Side-chain edits in an antibody Fv modelled against an acyl-CoA thioesterase

The starting design is an antibody Fv modelled on an acyl-CoA thioesterase from Pseudomonadota, with its heavy chain (HC) lying across two helices and its light chain (LC) meeting neighbouring loops. All structures and binding effects described here are computed, not measured.

Target: MKFDWPVQVYWEDTDAGGVVYHSQYLNFMERARTEFLRSLGLMQTALRDDLGVLFVVRNIQIRFKKPANFDDALNVNTQLLKVGRSLLEFEQNIYRGDEHLIAAKVDVVCIGADSFKPVSIPSQMMSLLTL

Starting design: VH: EVQLVESGGDLVKPGGSLKLSCAASRFLSNSLYASWVRQTPDKRLEWVATIYNNGINKYYPDSVKGRFTISRDNAKNTLYLQMSSLRSEDTAMYYCARPRNFALAYWGQGTSVTVSS VL: DVVMTQTPLSLPVSLGDQASISCRSSQSVQNLDGVSLLHWYLQKPGQSPKVLMYKATNRFSGVSDRFSGSGSGTDFTLKISRVEAEDLGVYFCSQTLGNPITFGAGTKLELK

A model of the two together, with the target as the first chain:
Amino acid sequence: MKFDWPVQVYWEDTDAGGVVYHSQYLNFMERARTEFLRSLGLMQTALRDDLGVLFVVRNIQIRFKKPANFDDALNVNTQLLKVGRSLLEFEQNIYRGDEHLIAAKVDVVCIGADSFKPVSIPSQMMSLLTL
Amino acid sequence: EVQLVESGGDLVKPGGSLKLSCAASRFLSNSLYASWVRQTPDKRLEWVATIYNNGINKYYPDSVKGRFTISRDNAKNTLYLQMSSLRSEDTAMYYCARPRNFALAYWGQGTSVTVSS
Amino acid sequence: DVVMTQTPLSLPVSLGDQASISCRSSQSVQNLDGVSLLHWYLQKPGQSPKVLMYKATNRFSGVSDRFSGSGSGTDFTLKISRVEAEDLGVYFCSQTLGNPITFGAGTKLELK
Repeated sequence: MKFDWPVQVYWEDTDAGGVVYHSQYLNFMERARTEFLRSLGLMQTALRDDLGVLFVVRNIQIRFKKPANFDDALNVNTQLLKVGRSLLEFEQNIYRGDEHLIAAKVDVVCIGADSFKPVSIPSQMMSLLTL
Repeated sequence: EVQLVESGGDLVKPGGSLKLSCAASRFLSNSLYASWVRQTPDKRLEWVATIYNNGINKYYPDSVKGRFTISRDNAKNTLYLQMSSLRSEDTAMYYCARPRNFALAYWGQGTSVTVSS
Repeated sequence: DVVMTQTPLSLPVSLGDQASISCRSSQSVQNLDGVSLLHWYLQKPGQSPKVLMYKATNRFSGVSDRFSGSGSGTDFTLKISRVEAEDLGVYFCSQTLGNPITFGAGTKLELK
């Protein structure tokens, strides 16, 4: 599954020189994962309320190839690579036009909303992830 | 408070069609799925349809598959059940329901469907 | 399909009694984490079913602590420690492990 999400860089995303802070790329990628899941009908509030589960990031591997600047129009490409028992593995890449700025792999884990411990992805979610 | 109000129940002849509506007091899209459950005159409860909030994933038991269609309009916060080829066995009180904690936790008051010659 | 069998079908009581209702499933209703997706409802006359318990043992918000649920896998029990008039009606168990969702036939709790 592939998904593209546009991001506009604002001053608040940058340092004094107009260069995007490394940590802001994590926020851009999180927005894209959120909108990817929303496009499948998997809103986190619905998952918490209806199924008592949440997704949290377990691991991020990120490579900073080229910087983004104030007023850049970015595209965050998100691909779901693997659906495990409790784990979703994403590949995320950030582009400015054809220019590849960020390469990342992101693992998120399904946890119980009350226990905060890993749980299996409910079958109700699996049916939406394997469309 | 979550409120669900069913409507559209009626007396129909066998082979007829009927469309039920369920109005929700809050964003229907905030529930992962919504369901129709019916209660037959012998008081047994039977699940009859589920639709996920993507509007695509729909599930039915064999007893109604091919005859009933569940749909939703998230902009109107409304769930629908289109029933066709109705049989006397479809006579029931029809409830819509929304989940919480894996259970069908919120139910409407129901709308009555009678299929009789 | 998972068949849900309730016993008894009718349970006459006096107010203040302890009541116990059984639900048995034809196959396990446990998910991969060992959680039983078994729920309990009360339907009073002229009303829609109202959820009491979820995942076998958890009371829904606003449900009296006189209600307790136990069991796992295939055998489940709902207990009422002191029956009050507002507890009278029909109790249903239900499983939501998968489709079809299925319900027990009900247990009518009524005055002797």

Numbering is sequential along each chain. Binder residues are marked HC or LC, and unmarked residues belong to the target. HC L32 and CDR-H3 meet the helix carrying D49, D50 and L51, while CDR-H2 reaches G41 and a second helix at Q124, S127 and L128. LC L32 and LC D33 contact loop residues R85, V119 and S120. Each design is made from, and compared with, the best so far, called the baseline.

Design 1. HC S31W/LC D33N is predicted to bind far more weakly. HC S31, in CDR-H1, only grazes A46 and D50, whereas LC D33, in CDR-L1, rests against V119 and S120 and hydrogen-bonds to S120. The variant has no reliable pose, so the added bulk and the lost charge are both possible causes.

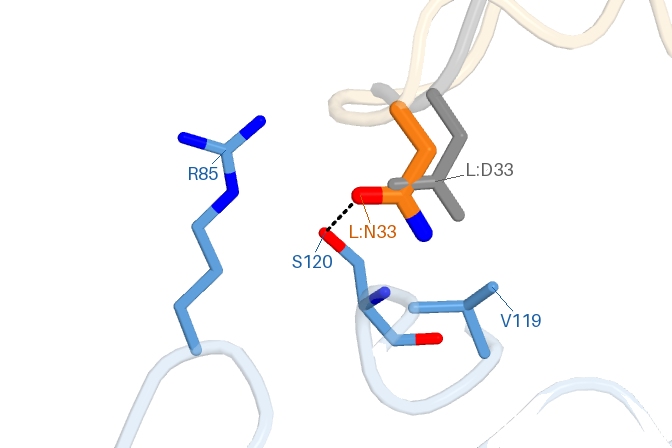
LC D33N beside R85, V119 and S120, with the old side chain gray, the new one orange and target residues blue. Throughout, dashed lines are the polar contacts of just the one model drawn; the text follows the consensus of the predictions, so the two can differ.

Design 2. HC Y52F/N101Q is far inferior by the score. In the baseline, HC Y52 lies against Q124 and L128, and the HC N101 backbone bonds to the backbones of D49 and D50. Removing a hydroxyl and lengthening an amide are modest changes, yet the complex cannot be modelled with confidence. The contacts do not explain why.

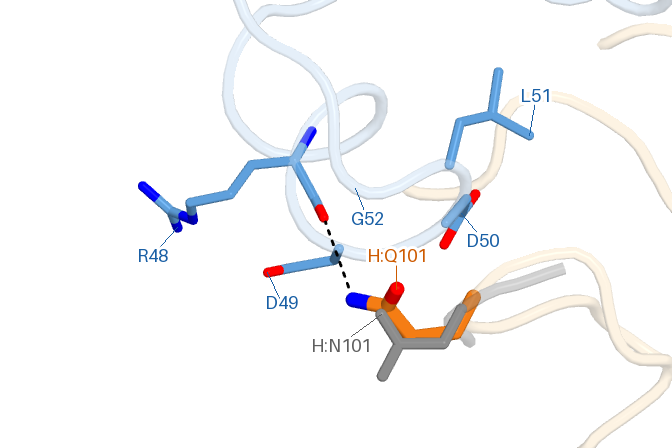
HC N101Q beside D49, D50 and L51.

Design 3. HC N57R/HC F102Y/LC L32F comes out far behind in the prediction. HC N57 originally bonds to the S127 backbone, HC F102 sits against L51, P122 and Q124, and LC L32 contacts R85 and S120. All three side chains grow, which might crowd the interface, but no dependable pose emerges to show where.

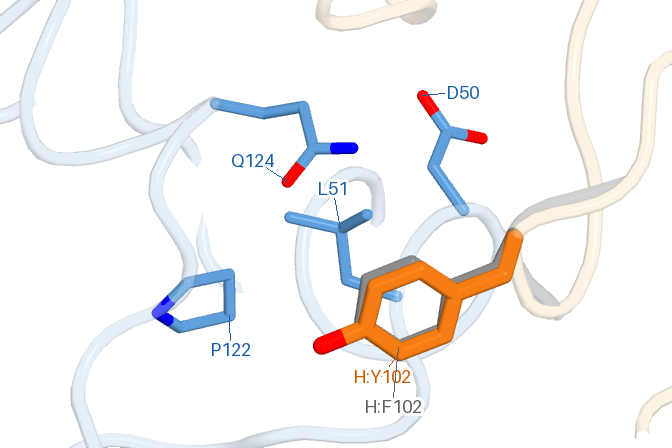
HC F102Y beside D50, L51, P122 and Q124.

Design 4. HC N53Y/F102Y is expected to enhance affinity and becomes the baseline. HC Y53, in CDR-H2, gives up the asparagine's hydrogen bond to G41 but lies against both G41 and M43, a surface that plausibly suits an aromatic ring. HC Y102 keeps the phenylalanine's contacts, and HC L32 gains L42 and A46. Broader nonpolar packing may account for the gain, although neither edit is isolated. Tyrosine is tolerated here at HC 102, so design 3 probably suffers from its other edits or their combination.

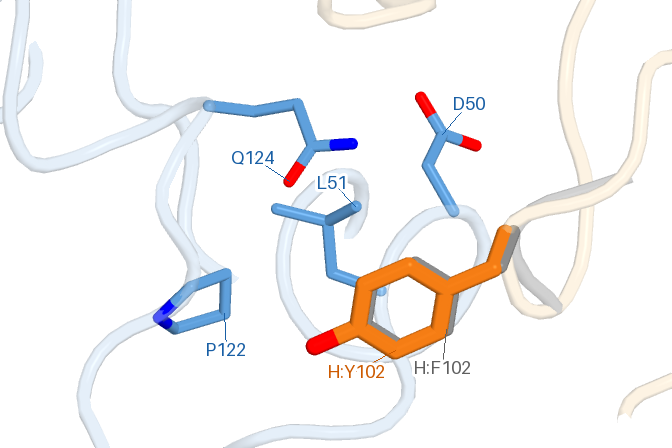
HC F102Y among D50, L51, P122 and Q124.

Design 5. HC S31K/LC D33N underperforms badly in silico and yields no trustworthy pose. HC S31 only brushes M43 and D50 in the baseline, but LC D33 now adds a salt bridge with R85 to its S120 bonds. A neutral asparagine cannot make that bridge. Designs 1 and 5 share LC D33N, which casts suspicion on it.

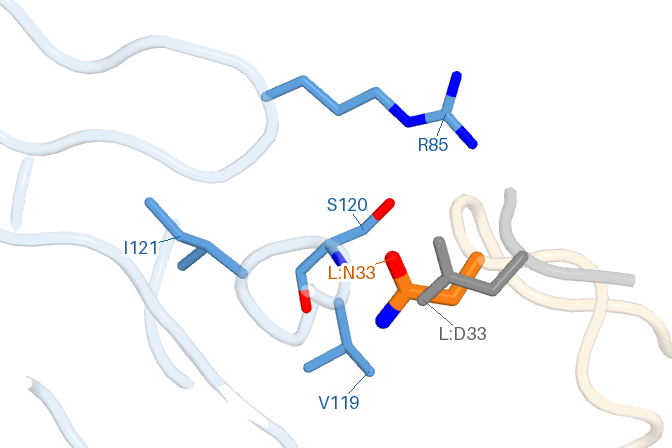
LC D33N laid onto the baseline pose, with R85, V119, S120 and I121.

Design 6. HC S31K/HC Y33F/LC L32E is predicted to bind more tightly, and all three edits are carried forward. HC K31 turns a marginal contact into packing and a salt bridge with D50. LC E32, replacing a leucine that bonded to R85 through its backbone, forms a salt bridge with R85 and a hydrogen bond to S120. HC F33 loses the tyrosine's faint touch on Q124. Charge pairing is the likely benefit, though the credit cannot be divided. The tolerance of HC K31 further implicates LC D33N in design 5.

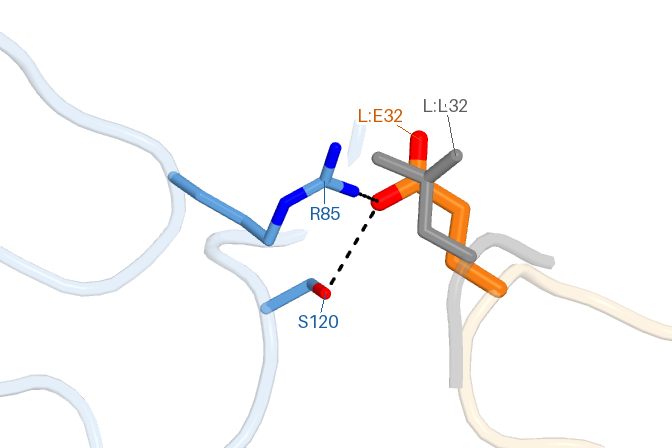
LC L32E beside R85 and S120.

Design 7. HC Y53V/LC D33F is expected to reduce affinity sharply, and its placement on the target is uncertain. Valine has less reach than the tyrosine covering G41 and M43, and phenylalanine cannot reproduce the aspartate's side-chain bond to the S120 backbone. Either loss could matter.

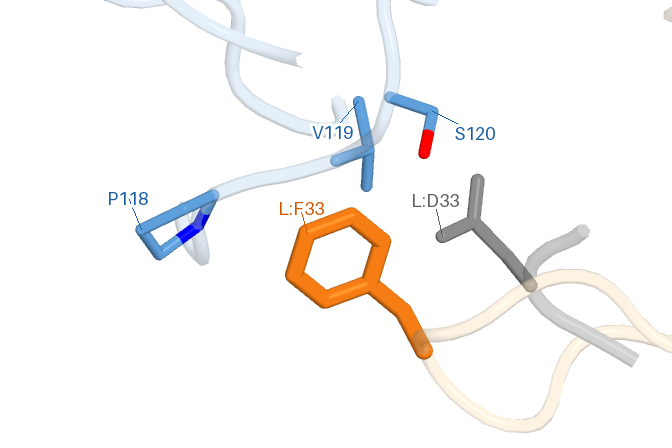
LC D33F beside P118, V119 and S120.

Design 8. With HC L32I alone, the design falls far behind in the prediction. Isoleucine keeps the leucine's contacts with A46, L47, D50 and L51, including the backbone bond to D50, but loses L42. Nearby, HC N57 leaves L128, while HC N54 picks it up and HC F33 meets Q124. Branching closer to the backbone may fit this hydrophobic patch less well and shift the surrounding loops.

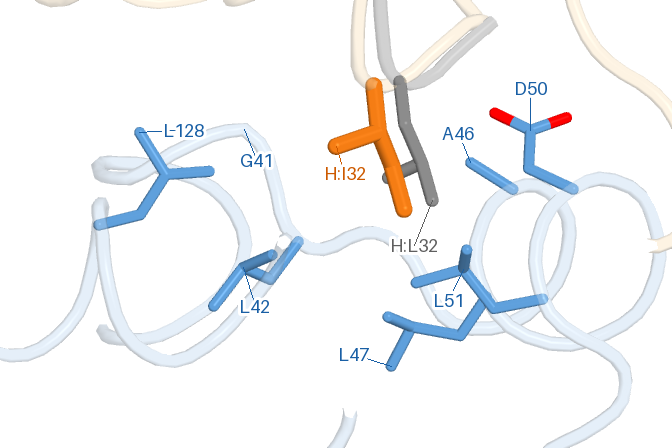
HC L32I among L42, A46, L47, D50 and L51.

Design 9. HC N30M/Y52N is markedly inferior by the score, with no credible pose. HC N30 scarcely reaches M43 and A46, whereas HC Y52 lays its ring against Q124 and L128. A small polar asparagine would cover less of that helix, but the methionine may also contribute.

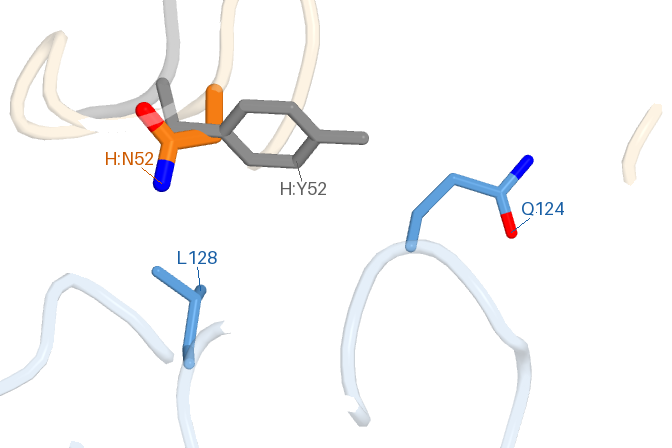
HC Y52N beside Q124 and L128.

Design 10. HC N30G is predicted to bind much more weakly. Glycine and asparagine both merely graze M43 and A46, so the contacts offer no explanation. The asparagine may help shape CDR-H1, which would also fit design 9.

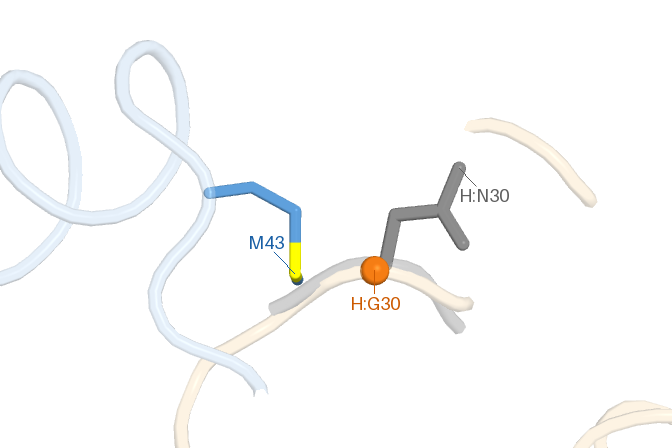
HC N30G near M43.

Design 11. HC L32S/N57S/Y102I underperforms by a wide margin in silico. The Fv adopts a different pose, in which HC S32 has no stable contact, HC S57 bonds to the G17 backbone instead of touching L128, and HC I102 trades D50, L51 and Q124 for W11 and E12. Shrinking these side chains together probably removes too much of the packing that holds the original site.

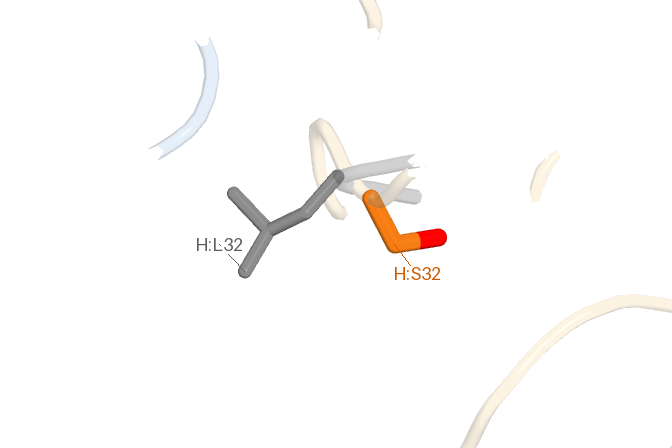
HC L32S, with the baseline binder laid onto this design's pose and no target residue close enough to draw.

Design 12. LC P100D comes out ahead in the prediction and is adopted as the baseline. Neither proline nor aspartate makes a lasting target contact from this CDR-L3 position. However, the backbones of LC L97 and LC G98 gain hydrogen bonds to S123 and Q124, respectively. The effect appears indirect, perhaps because removing the proline ring lets the loop settle against the helix.

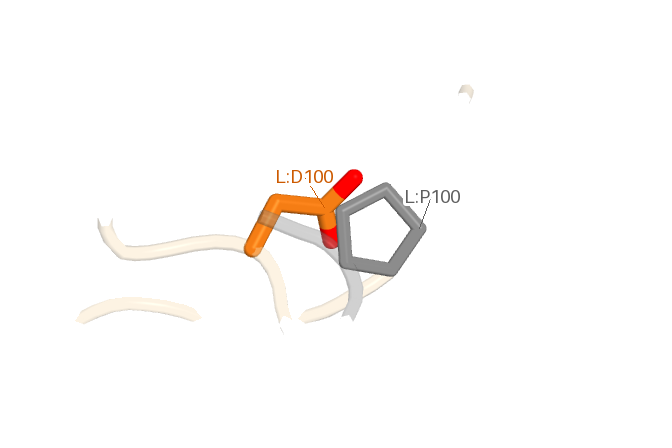
LC P100D, with no target residue close enough to draw.

Design 13. HC R100Y is expected to reduce affinity greatly. The CDR-H3 arginine, salt-bridged to D49 at the start, only skims D49 and D50 in the baseline. Tyrosine does rest against D49, but the bond from LC L97 to S123 disappears. That loss, or the removal of positive charge near two aspartates, may outweigh the added packing.

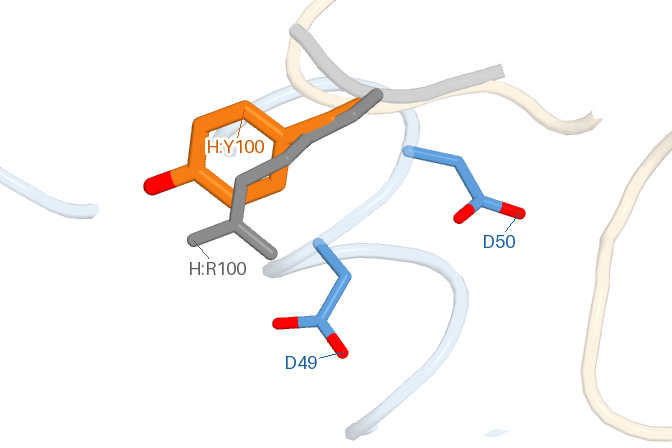
HC R100Y beside D49 and D50.

Design 14. HC L32Y/Y53G is far inferior by the score and cannot be placed reliably. Tyrosine may be too large for the patch that leucine fills between L42 and L51, while glycine removes the ring lying on G41 and M43. The two effects cannot be separated.

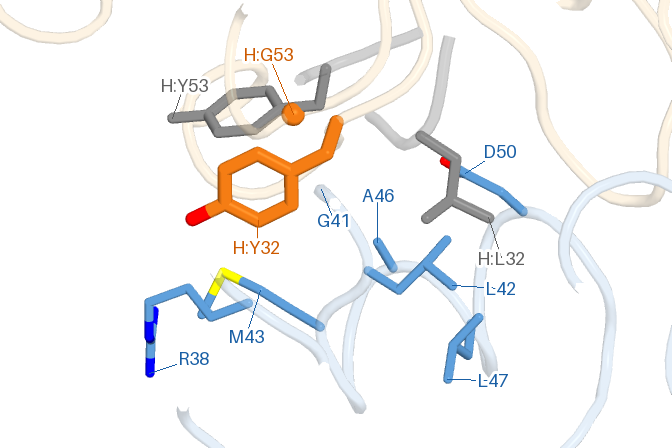
HC L32Y/Y53G with G41, L42, M43, A46, L47 and D50.

Design 12 is the best overall, combining HC S31K/Y33F/N53Y/F102Y with LC L32E/P100D. It has a confidently modelled interface and is predicted to bind far more tightly than the start.

Final design: VH: EVQLVESGGDLVKPGGSLKLSCAASRFLSNKLFASWVRQTPDKRLEWVATIYYNGINKYYPDSVKGRFTISRDNAKNTLYLQMSSLRSEDTAMYYCARPRNYALAYWGQGTSVTVSS VL: DVVMTQTPLSLPVSLGDQASISCRSSQSVQNEDGVSLLHWYLQKPGQSPKVLMYKATNRFSGVSDRFSGSGSGTDFTLKISRVEAEDLGVYFCSQTLGNDITFGAGTKLELK

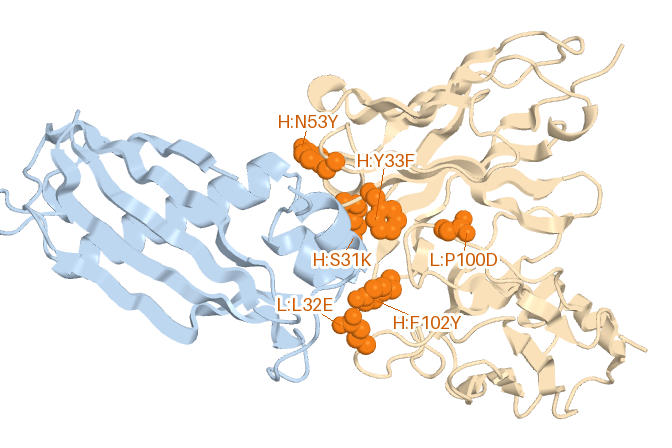
The final complex, with the target pale blue, the binder pale orange and side chains that differ from the start as orange spheres.

For this target, the predictions favor a nonpolar centre bordered by complementary charges. Leucine at HC 32 fits L42, A46, L47 and L51, with aromatic rings at HC 53 on G41 and M43, HC 52 on Q124 and L128, and HC 102 on L51 and Q124. Lysine at HC 31 and arginine at HC 100 suit the acidic D49 and D50, while acidic residues at LC 32 and LC 33 suit R85 and S120. Backbone bonds from CDR-H3 and CDR-L3 complete the interface, the latter helped by aspartate in place of proline at LC 100. The clearest edits to avoid, each tested alone, are HC L32I, HC N30G and HC R100Y. Combined edits also argue, less directly, against neutralizing LC D33 or shrinking the aromatic side chains.